The target is Protein YjdM C-terminal domain-containing protein, from Bacteria: MSVLMIYKERACAPHMRQERNDVTDEIIVKDSNGARLADGDDVTLIKDLKVKGTSETLKRGTLVRNIRLTDAPGEIECSTKQVKGLVLKTEFLKKA
The starting binder is an antibody Fv, heavy chain then light chain, each numbered sequentially from its first residue: VH: QVQLVESGPGRVKPSQTLSLTCTVSGDSISGSGYSLNWIRQPAGKELEWIGRIYYAGGTSYNPSLKSRVTISVDRSKNEFSLTLNSVTAADTAVYFCGRPSLRRGSDYWGQGTLVTVSS VL: AIQMTQSPSTLSASVGDRVTITCRASQDIGISVAWYQQKPGKAPKLLIYDTSKLKSGVPTRFSGSGSGTEFTLTISSLQPDDFASYYCQQYYLGSTFGRGTKVEIK

Backbone model:
């Protein structure tokens, strides 16, 4: 019976949903070029990134699909085929 | 109501691994955007952020500690763990876990647990 | 890592004084700043988040302002309960606490 609670937590932080009409309260997440990022966007890496705890390196130009925004505007959460549950800095990303 | 409780040994020998667990009760830890943070404070000194883990398992670490630190989650137990390798006396501190209320800043804190690094 | 330079490190004040504490970020962090109060032996208590939003239950004499790289916490009329240490925190990328400001009785 927690479907509503799950959707609430997945949809938006309550603050953003309630106050999205107020431009001054909106948090905008931007890629390395200033382009706005949103949940579900695809991005590419602008540099090689070594994945902590593995021998994997994600190469510059790697496509990362279906990103998730976090409460930290400078970072996003994602997964790749090689690595589940990554956090990437938005300064290293370019919107695809 | 949400409660966070740190647990683990109060003393760790130099060069060994410090391991702590944060148990979250009174709320689900599921959902994107939720994170758990580890913060420490040596006696009489500043707060130092160690890192955080998101529900999906992504981590972000303090660069000064990143080579020694791992944060993990066990969703079946509603538990988050901190390990810090190769400890020295400089790692003696009160260790806190903290969870923000859906967004921005840590809104819930455990009471903290003192870990002393000594022989 | 983003540095948070907090000043002053120690501040002596009397009940009723207006107190201002500042934090300067080493890069633009938008509005992603929180302020905490901490008393000895206790966990920090959140006062303000997103630069200026007061957490529920926090007295209105506390306020925050700023954007980008410069941020302030103001206590409009210091009360006896307000003698404590105060920390800023950025959470734009990773997280960084300022070094703290101890507010002491004059």
């Amino acid at each position: 019976m927690s479907v509503l609670m799950i959707y609430k937590e997945r949809a938006c932080a309550p603050h953003m949903r309630q106050e999205r009409n107020d431009v001054t309260d909106e948090i905008i997440v931007k890629d390395s070029n200033g382009a706005r990022l949103a949940d579900g966007d695809d991005v590419t890496l602008i540099k090689d990134l070594k994945v902590k705890g593995t021998s994997e390196t994600l190469k510059r130009g790697t496509l990362v699909r279906n990103i998730r925004l976090t409460d930290a505007p400078g970072e996003i959460e994602c997964s790749t085929k090689q690595v589940k549950g990554l956090v990437l800095k938005t300064e290293f990303l370019k919107k695809a | 109501q949400v409660q966070l409780v740190e647990s683990g040994p109060g003393r760790v020998k130099p060069s060994q691994t410090l391991s702590l667990t944060c148990t979250v009760s009174g709320d689900s830890i599921s959902g994107s955007g939720y994170s758990l943070n580890w913060i420490r404070q040596p006696a009489g000194k500043e707060l130092e952020w160690i890192g955080r883990i998101y529900y999906a398992g992504g981590t972000s670490y303090n660069p000064s500690l990143k080579s020694r630190v791992t944060i993990s989650v066990d969703r079946s137990k509603n538990e988050f763990s901190l390990t810090l390798n190769s400890v020295t006396a400089a790692d003696t501190a009160v260790y806190f876990c903290g969870r923000p209320s859906l967004r921005r800043g840590s809104d819930y804190w455990g009471q903290g647990t003192l870990v002393t690094v000594s022989s | 890592a983003i540095q948070m330079t907090q000043s002053p490190s120690t501040l002596s004040a009397s009940v009723g004084d207006r107190v201002t504490i500042t934090c300067r970020a080493s890069q633009d962090i938008g509005i992603s700043v929180a302020w905490y109060q901490q008393k000895p032996g206790k966990a920090p208590k959140l006062l303000i988040y997103d630069t200026s939003k007061l957490k529920s239950g926090v007295p209105t004499r506390f306020s925050g302002s700023g954007s980008g790289t410069e941020f302030t916490l103001t206590i409009s009329s210091l009360q006896p309960d307000d003698f404590a240490s105060y920390y800023c925190q950025q959470y734009y990328l990773g997280s960084t606490f300022g070094r703290g400001t101890k507010v002491e009785i004059k």
Every structure and every effect on binding described here is computed by a prediction model that judges the interface; none is measured.

Predicted affinity annotation (heavy-chain Gly58Asn with heavy-chain Tyr61Arg): a large decline from the parent, which is retained. Both positions lie in CDR-H2. In the parent, Gly58 pairs backbone to backbone with target Gly85, and Tyr61 packs against target Lys52. The variant's placement is too uncertain for its new contacts to be read. Arg61 would bring a second positive charge towards Lys52, a plausible source of repulsion, but the two replacements are not separated.

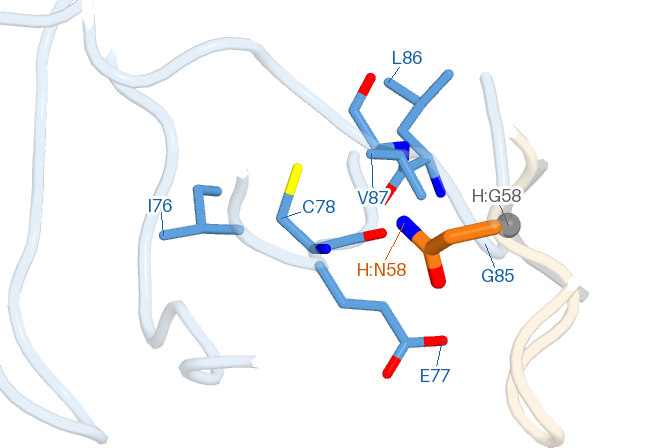
Close-up of heavy-chain Gly58Asn laid onto the earlier design's pose, with the old side chain gray, the new one orange, and target residues including Glu77, Gly85 and Val87 blue. In every panel, a dashed line is a polar contact in that particular model; the text counts only contacts that most of the models share.

Logged: heavy-chain Ala56Leu, in CDR-H2. Predicted affinity for the target: improved, so this variant becomes the parent. Ala56 makes only slight contact with target Glu77 and Gly85. Leu56 packs against target Arg68, Glu77 and Cys78, and its backbone hydrogen-bonds to Glu77. The pose shifts: the backbone of neighboring Gly57 also bonds to Glu77, while the Gly58 pairing with Gly85 is lost. Leucine's larger nonpolar side chain probably supplies packing that alanine is too small to provide.

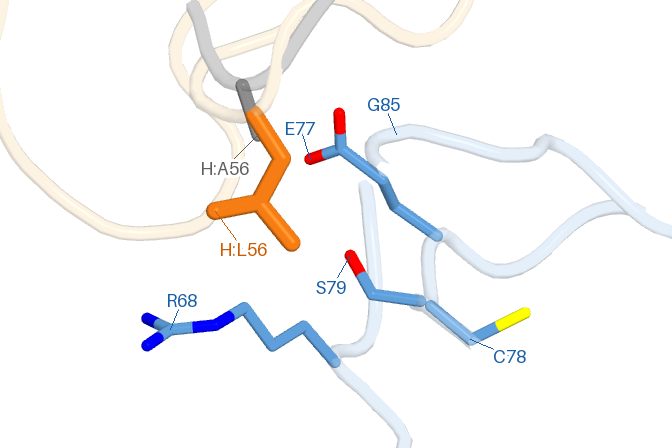
Close-up of heavy-chain Ala56Leu with target Arg68, Glu77, Cys78, Ser79 and Gly85.

The affinity conferred by heavy-chain Gly33Pro, in CDR-H1, is predicted to be about equal to that of the parent, which stays in place. Glycine and proline alike only graze target Leu69, Thr70 and Asp71. The pose moves somewhat, and nearby heavy-chain Ser32 gains a hydrogen bond to target Arg68. With so little contact at position 33 before or after, a small effect is unsurprising.

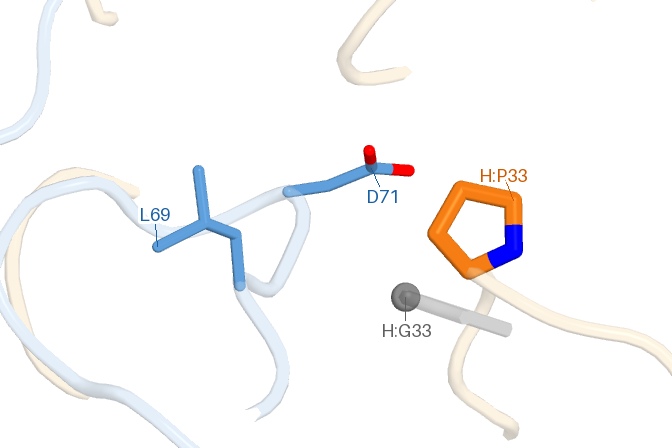
Close-up of heavy-chain Gly33Pro, the old binder laid onto the new pose, with target Leu69 and Asp71.

In the modelled complex with the target, the variant carrying heavy-chain Leu56Asp and light-chain Gly94Asp binds far less favorably than the parent, which is kept. Leu56 has been packing on target Arg68, Glu77 and Cys78; Gly94, in CDR-L3, gives a backbone hydrogen bond to target Glu75. No reliable arrangement emerges for either aspartate. Each replacement places a negative charge near a target glutamate, so repulsion is a likely contributor, though their shares cannot be divided.

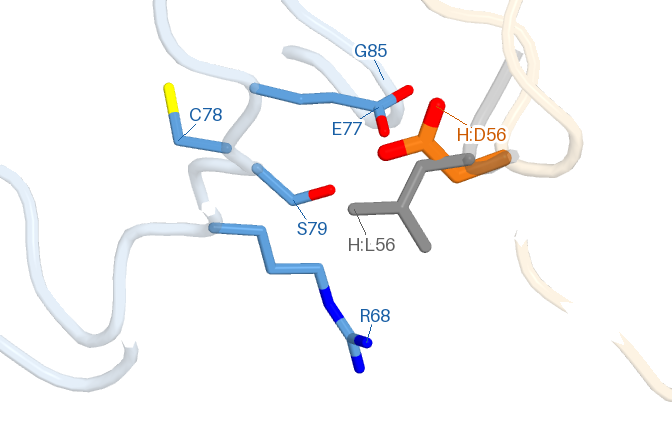
Close-up of heavy-chain Leu56Asp laid onto the earlier design's pose, with target Arg68, Glu77, Cys78, Ser79 and Gly85.

Predicted affinity annotation (heavy-chain Tyr34Leu with heavy-chain Arg52Asp): a large decline from the parent, which remains. Position 34, in CDR-H1, has no steady target contact with either side chain. Arg52, in CDR-H2, forms a salt bridge with target Glu75; Asp52 forms no lasting contact. The pose shifts, and Tyr61 and framework Val69 both lose their contacts with target Lys52. Exchanging a positive charge for a negative one opposite Glu75 probably hurts, although Tyr34Leu is not tested alone.

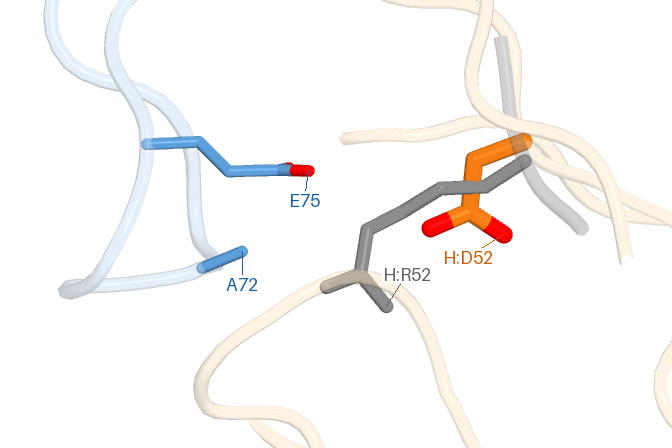
Close-up of heavy-chain Arg52Asp with target Ala72 and Glu75.

Logged: light-chain Tyr92Asn, in CDR-L3. Predicted affinity for the target: worsened, and the parent stands. Tyr92 packs on target Pro73 and Gly74 and pairs backbone to backbone with Gly74. Asn92 keeps the backbone pairing but loses the packing, and the pose shifts. The small polar side chain probably cannot replace the surface that the aromatic ring offers to this loop.

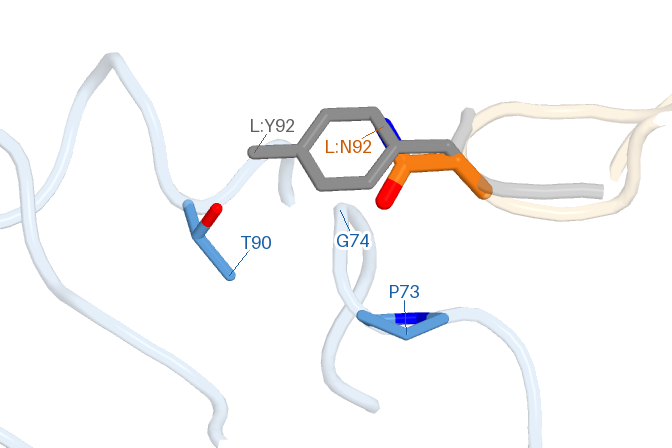
Close-up of light-chain Tyr92Asn with target Pro73, Gly74 and Thr90.

The affinity conferred by heavy-chain Tyr34Ser together with heavy-chain Tyr55Ser is predicted to exceed that of the parent, and the pair is carried forward as the new parent. Position 34 still has no steady target contact. Tyr55, in CDR-H2, lightly touches target Arg68 and Glu77, whereas Ser55 touches only Glu77. Elsewhere, heavy-chain Arg104 in CDR-H3 gains a salt bridge with target Asp71. That attraction between opposite charges may underlie the gain, but neither serine can be credited individually.

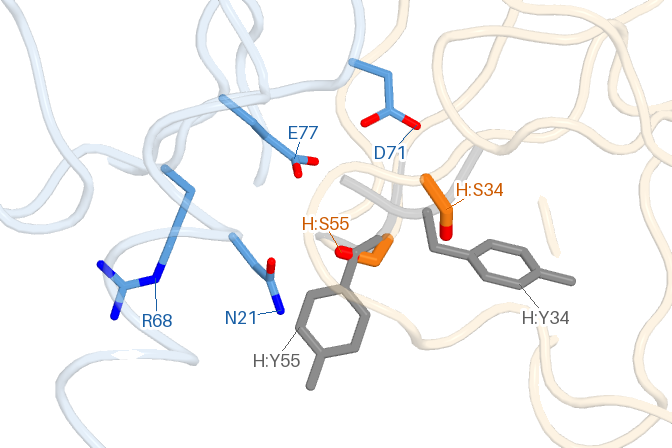
Close-up of heavy-chain Tyr55Ser and Tyr34Ser with target Asn21, Arg68, Asp71 and Glu77.

In the modelled complex with the target, the variant with heavy-chain Leu56Asn and light-chain Ile31Phe binds far less favorably than the parent, which is unchanged. In that parent, Leu56 packs on target Glu77 and bonds to it through its backbone, while Ile31, in CDR-L1, packs on target Ile27. Neither new side chain can be placed dependably. Asparagine gives up leucine's nonpolar surface, which may matter, but the effect of the phenylalanine is not isolated.

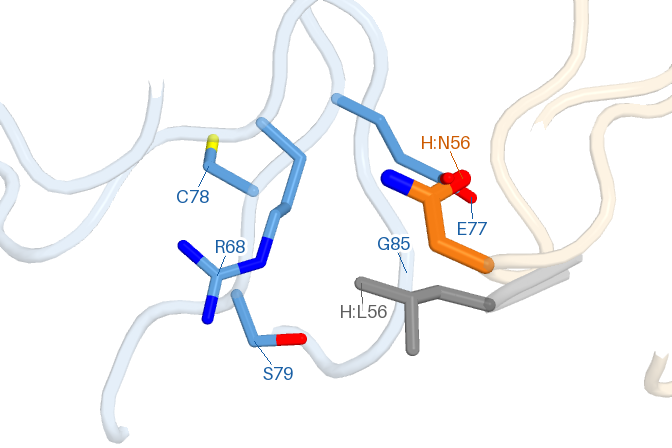
Close-up of heavy-chain Leu56Asn laid onto the earlier design's pose, with target Arg68, Glu77, Cys78, Ser79 and Gly85.

Predicted affinity annotation (heavy-chain Gly57Ser with light-chain Tyr92Ile): a large decline from the parent, which is retained. Ser57 preserves the backbone hydrogen bond to target Glu77. Ile92 preserves the backbone pairing with target Gly74 but not tyrosine's packing on Pro73 and Gly74. The shifted pose also loses the Ser60 hydrogen bond to target Glu75 and the Tyr61 and Val69 contacts with Lys52. Loss of the aromatic ring is one likely factor; the part played by Ser57 is unresolved.

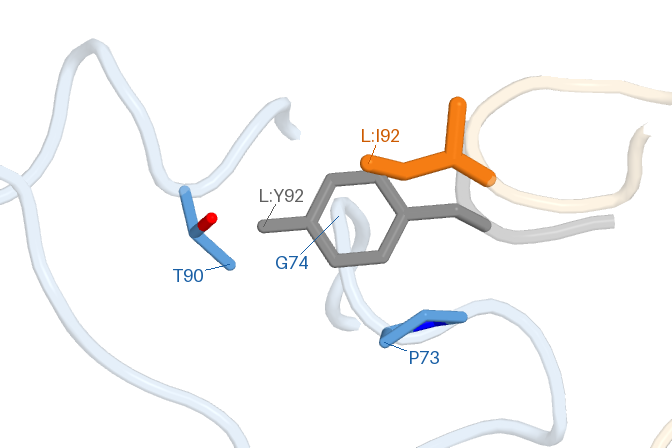
Close-up of light-chain Tyr92Ile with target Pro73, Gly74 and Thr90.

Logged: heavy-chain Gly58Tyr. Predicted affinity for the target: greatly worsened, leaving the parent in place. Gly58 contributes a backbone hydrogen bond to target Glu77. Tyr58 instead packs on target Lys52, Leu86 and Val87, and in the shifted pose Leu56 reaches Gly85 and Arg103 forms a salt bridge with Glu26. Against these gains, Arg52 loses its salt bridge with Glu75, Tyr54 its packing on Glu77, and Gly57 its backbone bond to Glu77. The bulky side chain probably displaces more than it adds.

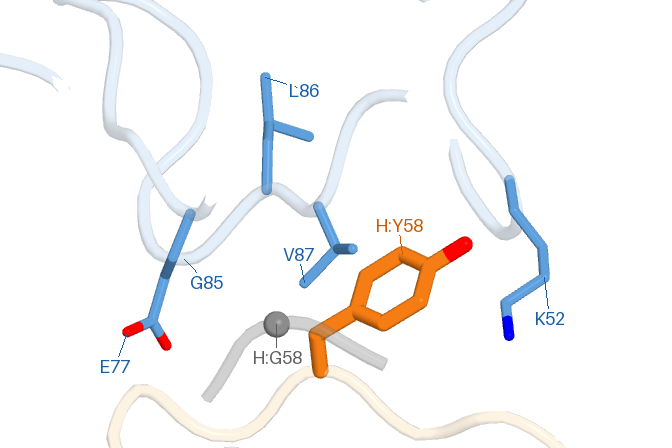
Close-up of heavy-chain Gly58Tyr with target Lys52, Glu77, Gly85, Leu86 and Val87.

The affinity conferred by heavy-chain Gly57Ile is predicted to trail that of the parent by a wide margin, so the parent holds. Gly57 gives a backbone hydrogen bond to target Glu77. Ile57 loses it and makes only glancing contact with Glu77, Lys84 and Gly85 as the pose shifts. A branched, bulky side chain probably does not fit where glycine has none.

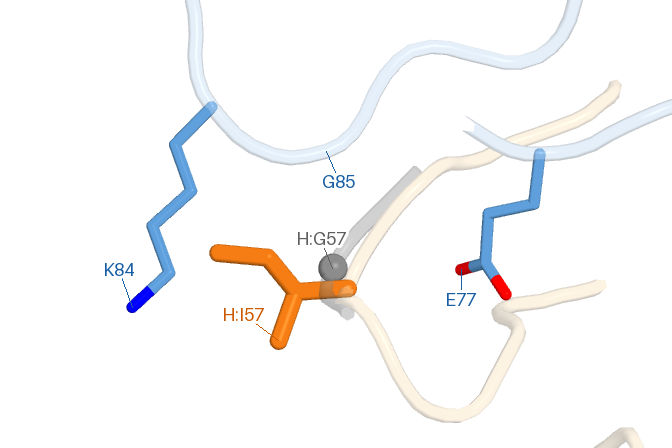
Close-up of heavy-chain Gly57Ile with target Glu77, Lys84 and Gly85.

In the modelled complex with the target, the heavy-chain Leu56Tyr variant binds less favorably than the parent, which is kept. Tyr56 retains the backbone hydrogen bond to target Glu77 and the packing on it, and adds both packing and a hydrogen bond to target Arg68. The pose shifts, but the listed contacts look richer than leucine's, so they do not explain the predicted loss.

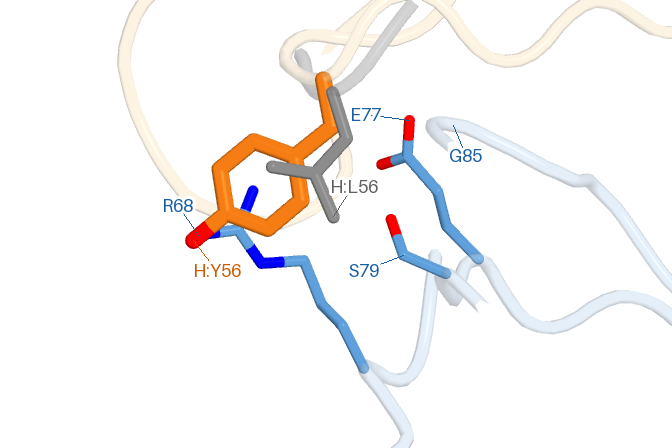
Close-up of heavy-chain Leu56Tyr with target Arg68, Glu77, Ser79 and Gly85.

Predicted affinity annotation (heavy-chain Tyr54Thr with heavy-chain Tyr61Ser): a large decline from the parent, which remains. Tyr54, in CDR-H2, packs on target Thr70, Glu77 and Val87 and hydrogen-bonds to Glu75. Thr54 packs on and bonds to Glu77 alone. Ser61 loses the packing on Lys52, and the backbone bonds from residues 56, 57 and 58 to Glu77 disappear in the shifted pose. Two aromatic side chains give way to small ones, probably too little surface to hold this region, though the shares are unknown.

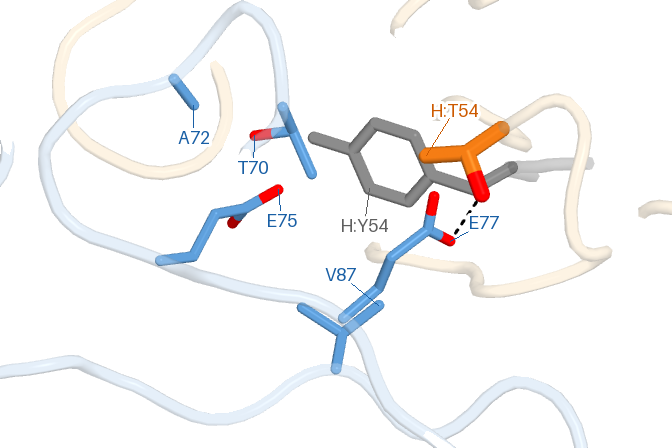
Close-up of heavy-chain Tyr54Thr with target Thr70, Ala72, Glu75, Glu77 and Val87.

Logged: heavy-chain Tyr54Asp. Predicted affinity for the target: greatly worsened, with the parent retained. The tyrosine's packing and its hydrogen bond to target Glu75 are at stake, and the position of Asp54 is not resolved with any assurance. Here the replacement stands alone. A negative charge beside target Glu75 and Glu77 is likely to be repelled.

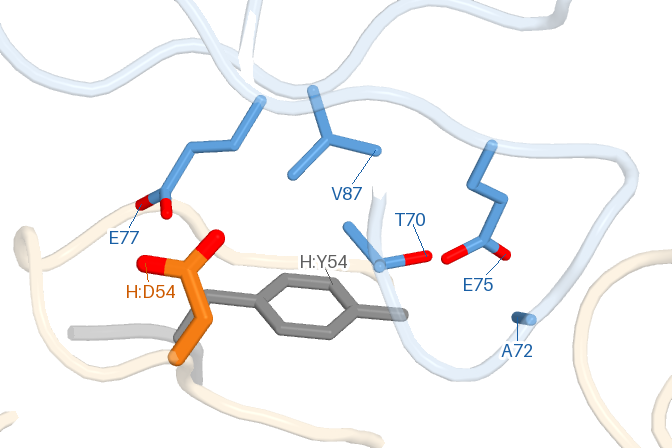
Close-up of heavy-chain Tyr54Asp laid onto the earlier design's pose, with target Thr70, Ala72, Glu75, Glu77 and Val87.

The affinity conferred by heavy-chain Leu56Tyr with light-chain Tyr91Phe is predicted to fall far short of the parent's, and the parent persists. Tyr56 packs on target Arg68 and Glu77 and keeps its backbone bond to Glu77. Phe91, in CDR-L3, brushes target Asp71, Ala72 and Pro73 just as Tyr91 does. Gly58 even regains its backbone pairing with Gly85. These contacts do not account for the size of the decline; Tyr56 is also unfavorable alone, while Phe91 has no separate test.

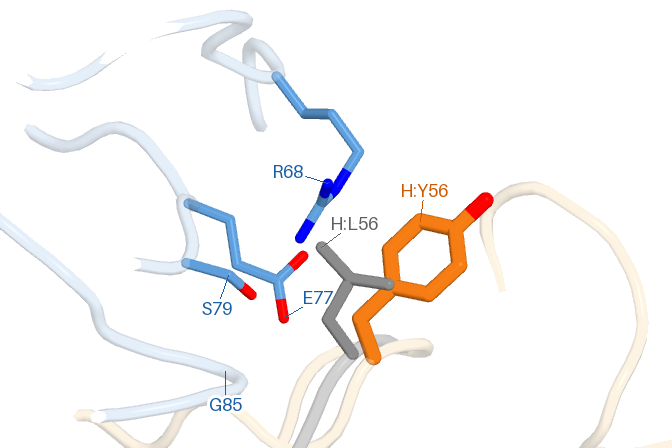
Close-up of heavy-chain Leu56Tyr with target Arg68, Glu77, Ser79 and Gly85.

In the modelled complex with the target, the light-chain Tyr92Phe variant binds about as favorably as the parent, which is not replaced. Phe92 preserves both the packing on target Pro73 and Gly74 and the backbone pairing with Gly74. The two residues differ only by a hydroxyl group, so the aromatic ring is probably what counts here.

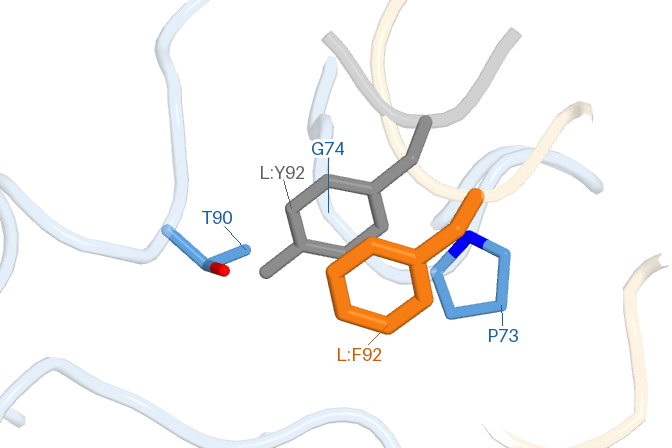
Close-up of light-chain Tyr92Phe with target Pro73, Gly74 and Thr90.

Predicted affinity annotation (heavy-chain Leu56Val with heavy-chain Arg104Asp): a decline from the parent, which stands. Val56 keeps the backbone bond to target Glu77 and packs on Glu77 and Gly85. Asp104 loses the salt bridge with target Asp71. In the shifted pose Gly33 gains a backbone bond to Glu77, while Gly57 and Gly58 lose theirs. Setting aspartate near Asp71 replaces attraction with likely repulsion, but valine's share is not isolated.

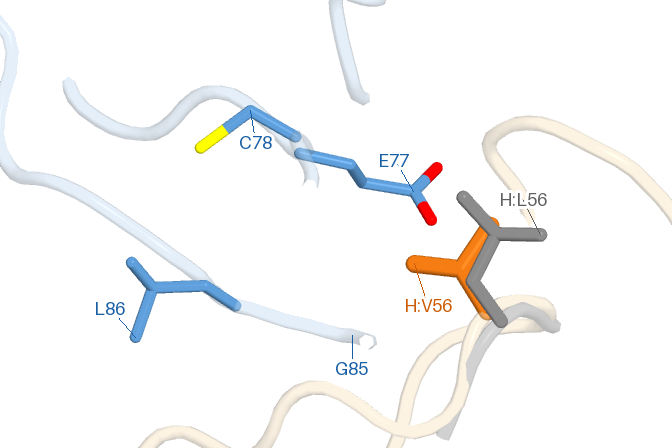
Close-up of heavy-chain Leu56Val, the old binder laid onto the new pose, with target Glu77, Cys78, Gly85 and Leu86.

Logged: light-chain Asp50Asn with light-chain Leu93Arg. Predicted affinity for the target: worsened, and the parent is unchanged. Asn50, in CDR-L2, only skims target Asp25 and Ile27, where Asp50 has no steady contact. Leu93, in CDR-L3, packs on target Glu75 and Lys89. Arg93 gives up Glu75, forms a salt bridge with Glu91 and lies close to Lys89, while heavy-chain Arg103 gains a hydrogen bond to the backbone of Thr70. The like charges of Arg93 and Lys89 may offset these gains, though the pair is not separated.

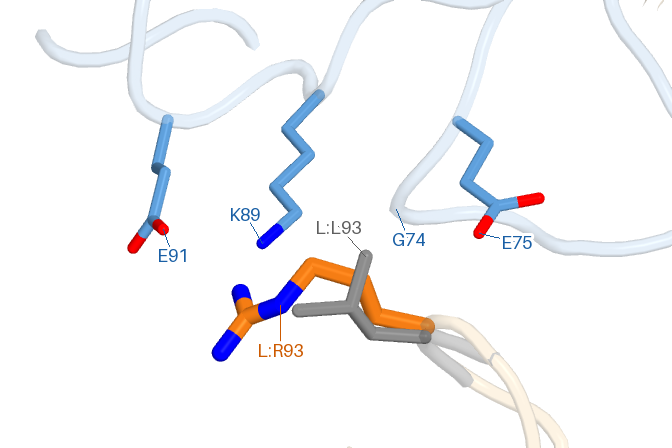
Close-up of light-chain Leu93Arg with target Gly74, Glu75, Lys89 and Glu91.

The overall best is the parent carrying heavy-chain Ala56Leu, Tyr34Ser and Tyr55Ser, predicted to bind far better than the starting design: VH: QVQLVESGPGRVKPSQTLSLTCTVSGDSISGSGSSLNWIRQPAGKELEWIGRIYSLGGTSYNPSLKSRVTISVDRSKNEFSLTLNSVTAADTAVYFCGRPSLRRGSDYWGQGTLVTVSS VL: AIQMTQSPSTLSASVGDRVTITCRASQDIGISVAWYQQKPGKAPKLLIYDTSKLKSGVPTRFSGSGSGTEFTLTISSLQPDDFASYYCQQYYLGSTFGRGTKVEIK

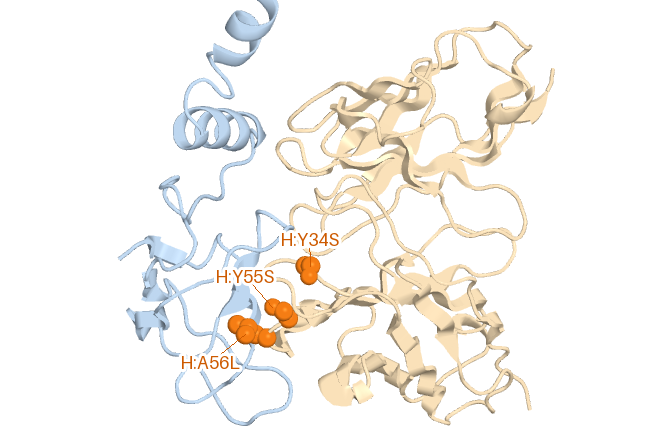
The whole final complex, with the target pale blue, the binder pale orange, and the side chains that differ from the start shown as orange spheres.

Taken together, the predictions favor a binder whose CDR-H2 lies closely along target Glu75 and Glu77. Heavy-chain position 54 wants tyrosine, which combines broad packing with a hydrogen bond to Glu75; aspartate alone is strongly unfavorable there, and threonine fares badly in a pair. Position 56 favors leucine over alanine and tyrosine, with valine, asparagine and aspartate seen only in losing pairs. Positions 57 and 58 favor glycine, whose backbone bonds to Glu77: isoleucine at 57 and tyrosine at 58 each cost a great deal alone. Arg52 and Arg104 suit the acidic residues Glu75 and Asp71, and Tyr61 suits Lys52, although replacements at these three positions are tested only in pairs. On the light chain, position 92 needs an aromatic ring against Pro73 and Gly74, supplied equally well by tyrosine or phenylalanine. Leu93 is best left nonpolar beside Lys89, a more tentative lesson because arginine arrives with a second replacement. Above all, the predictions advise against acidic side chains facing Glu75, Glu77 or Asp71, and against bulk at the CDR-H2 glycines; added contacts alone do not guarantee a better predicted result.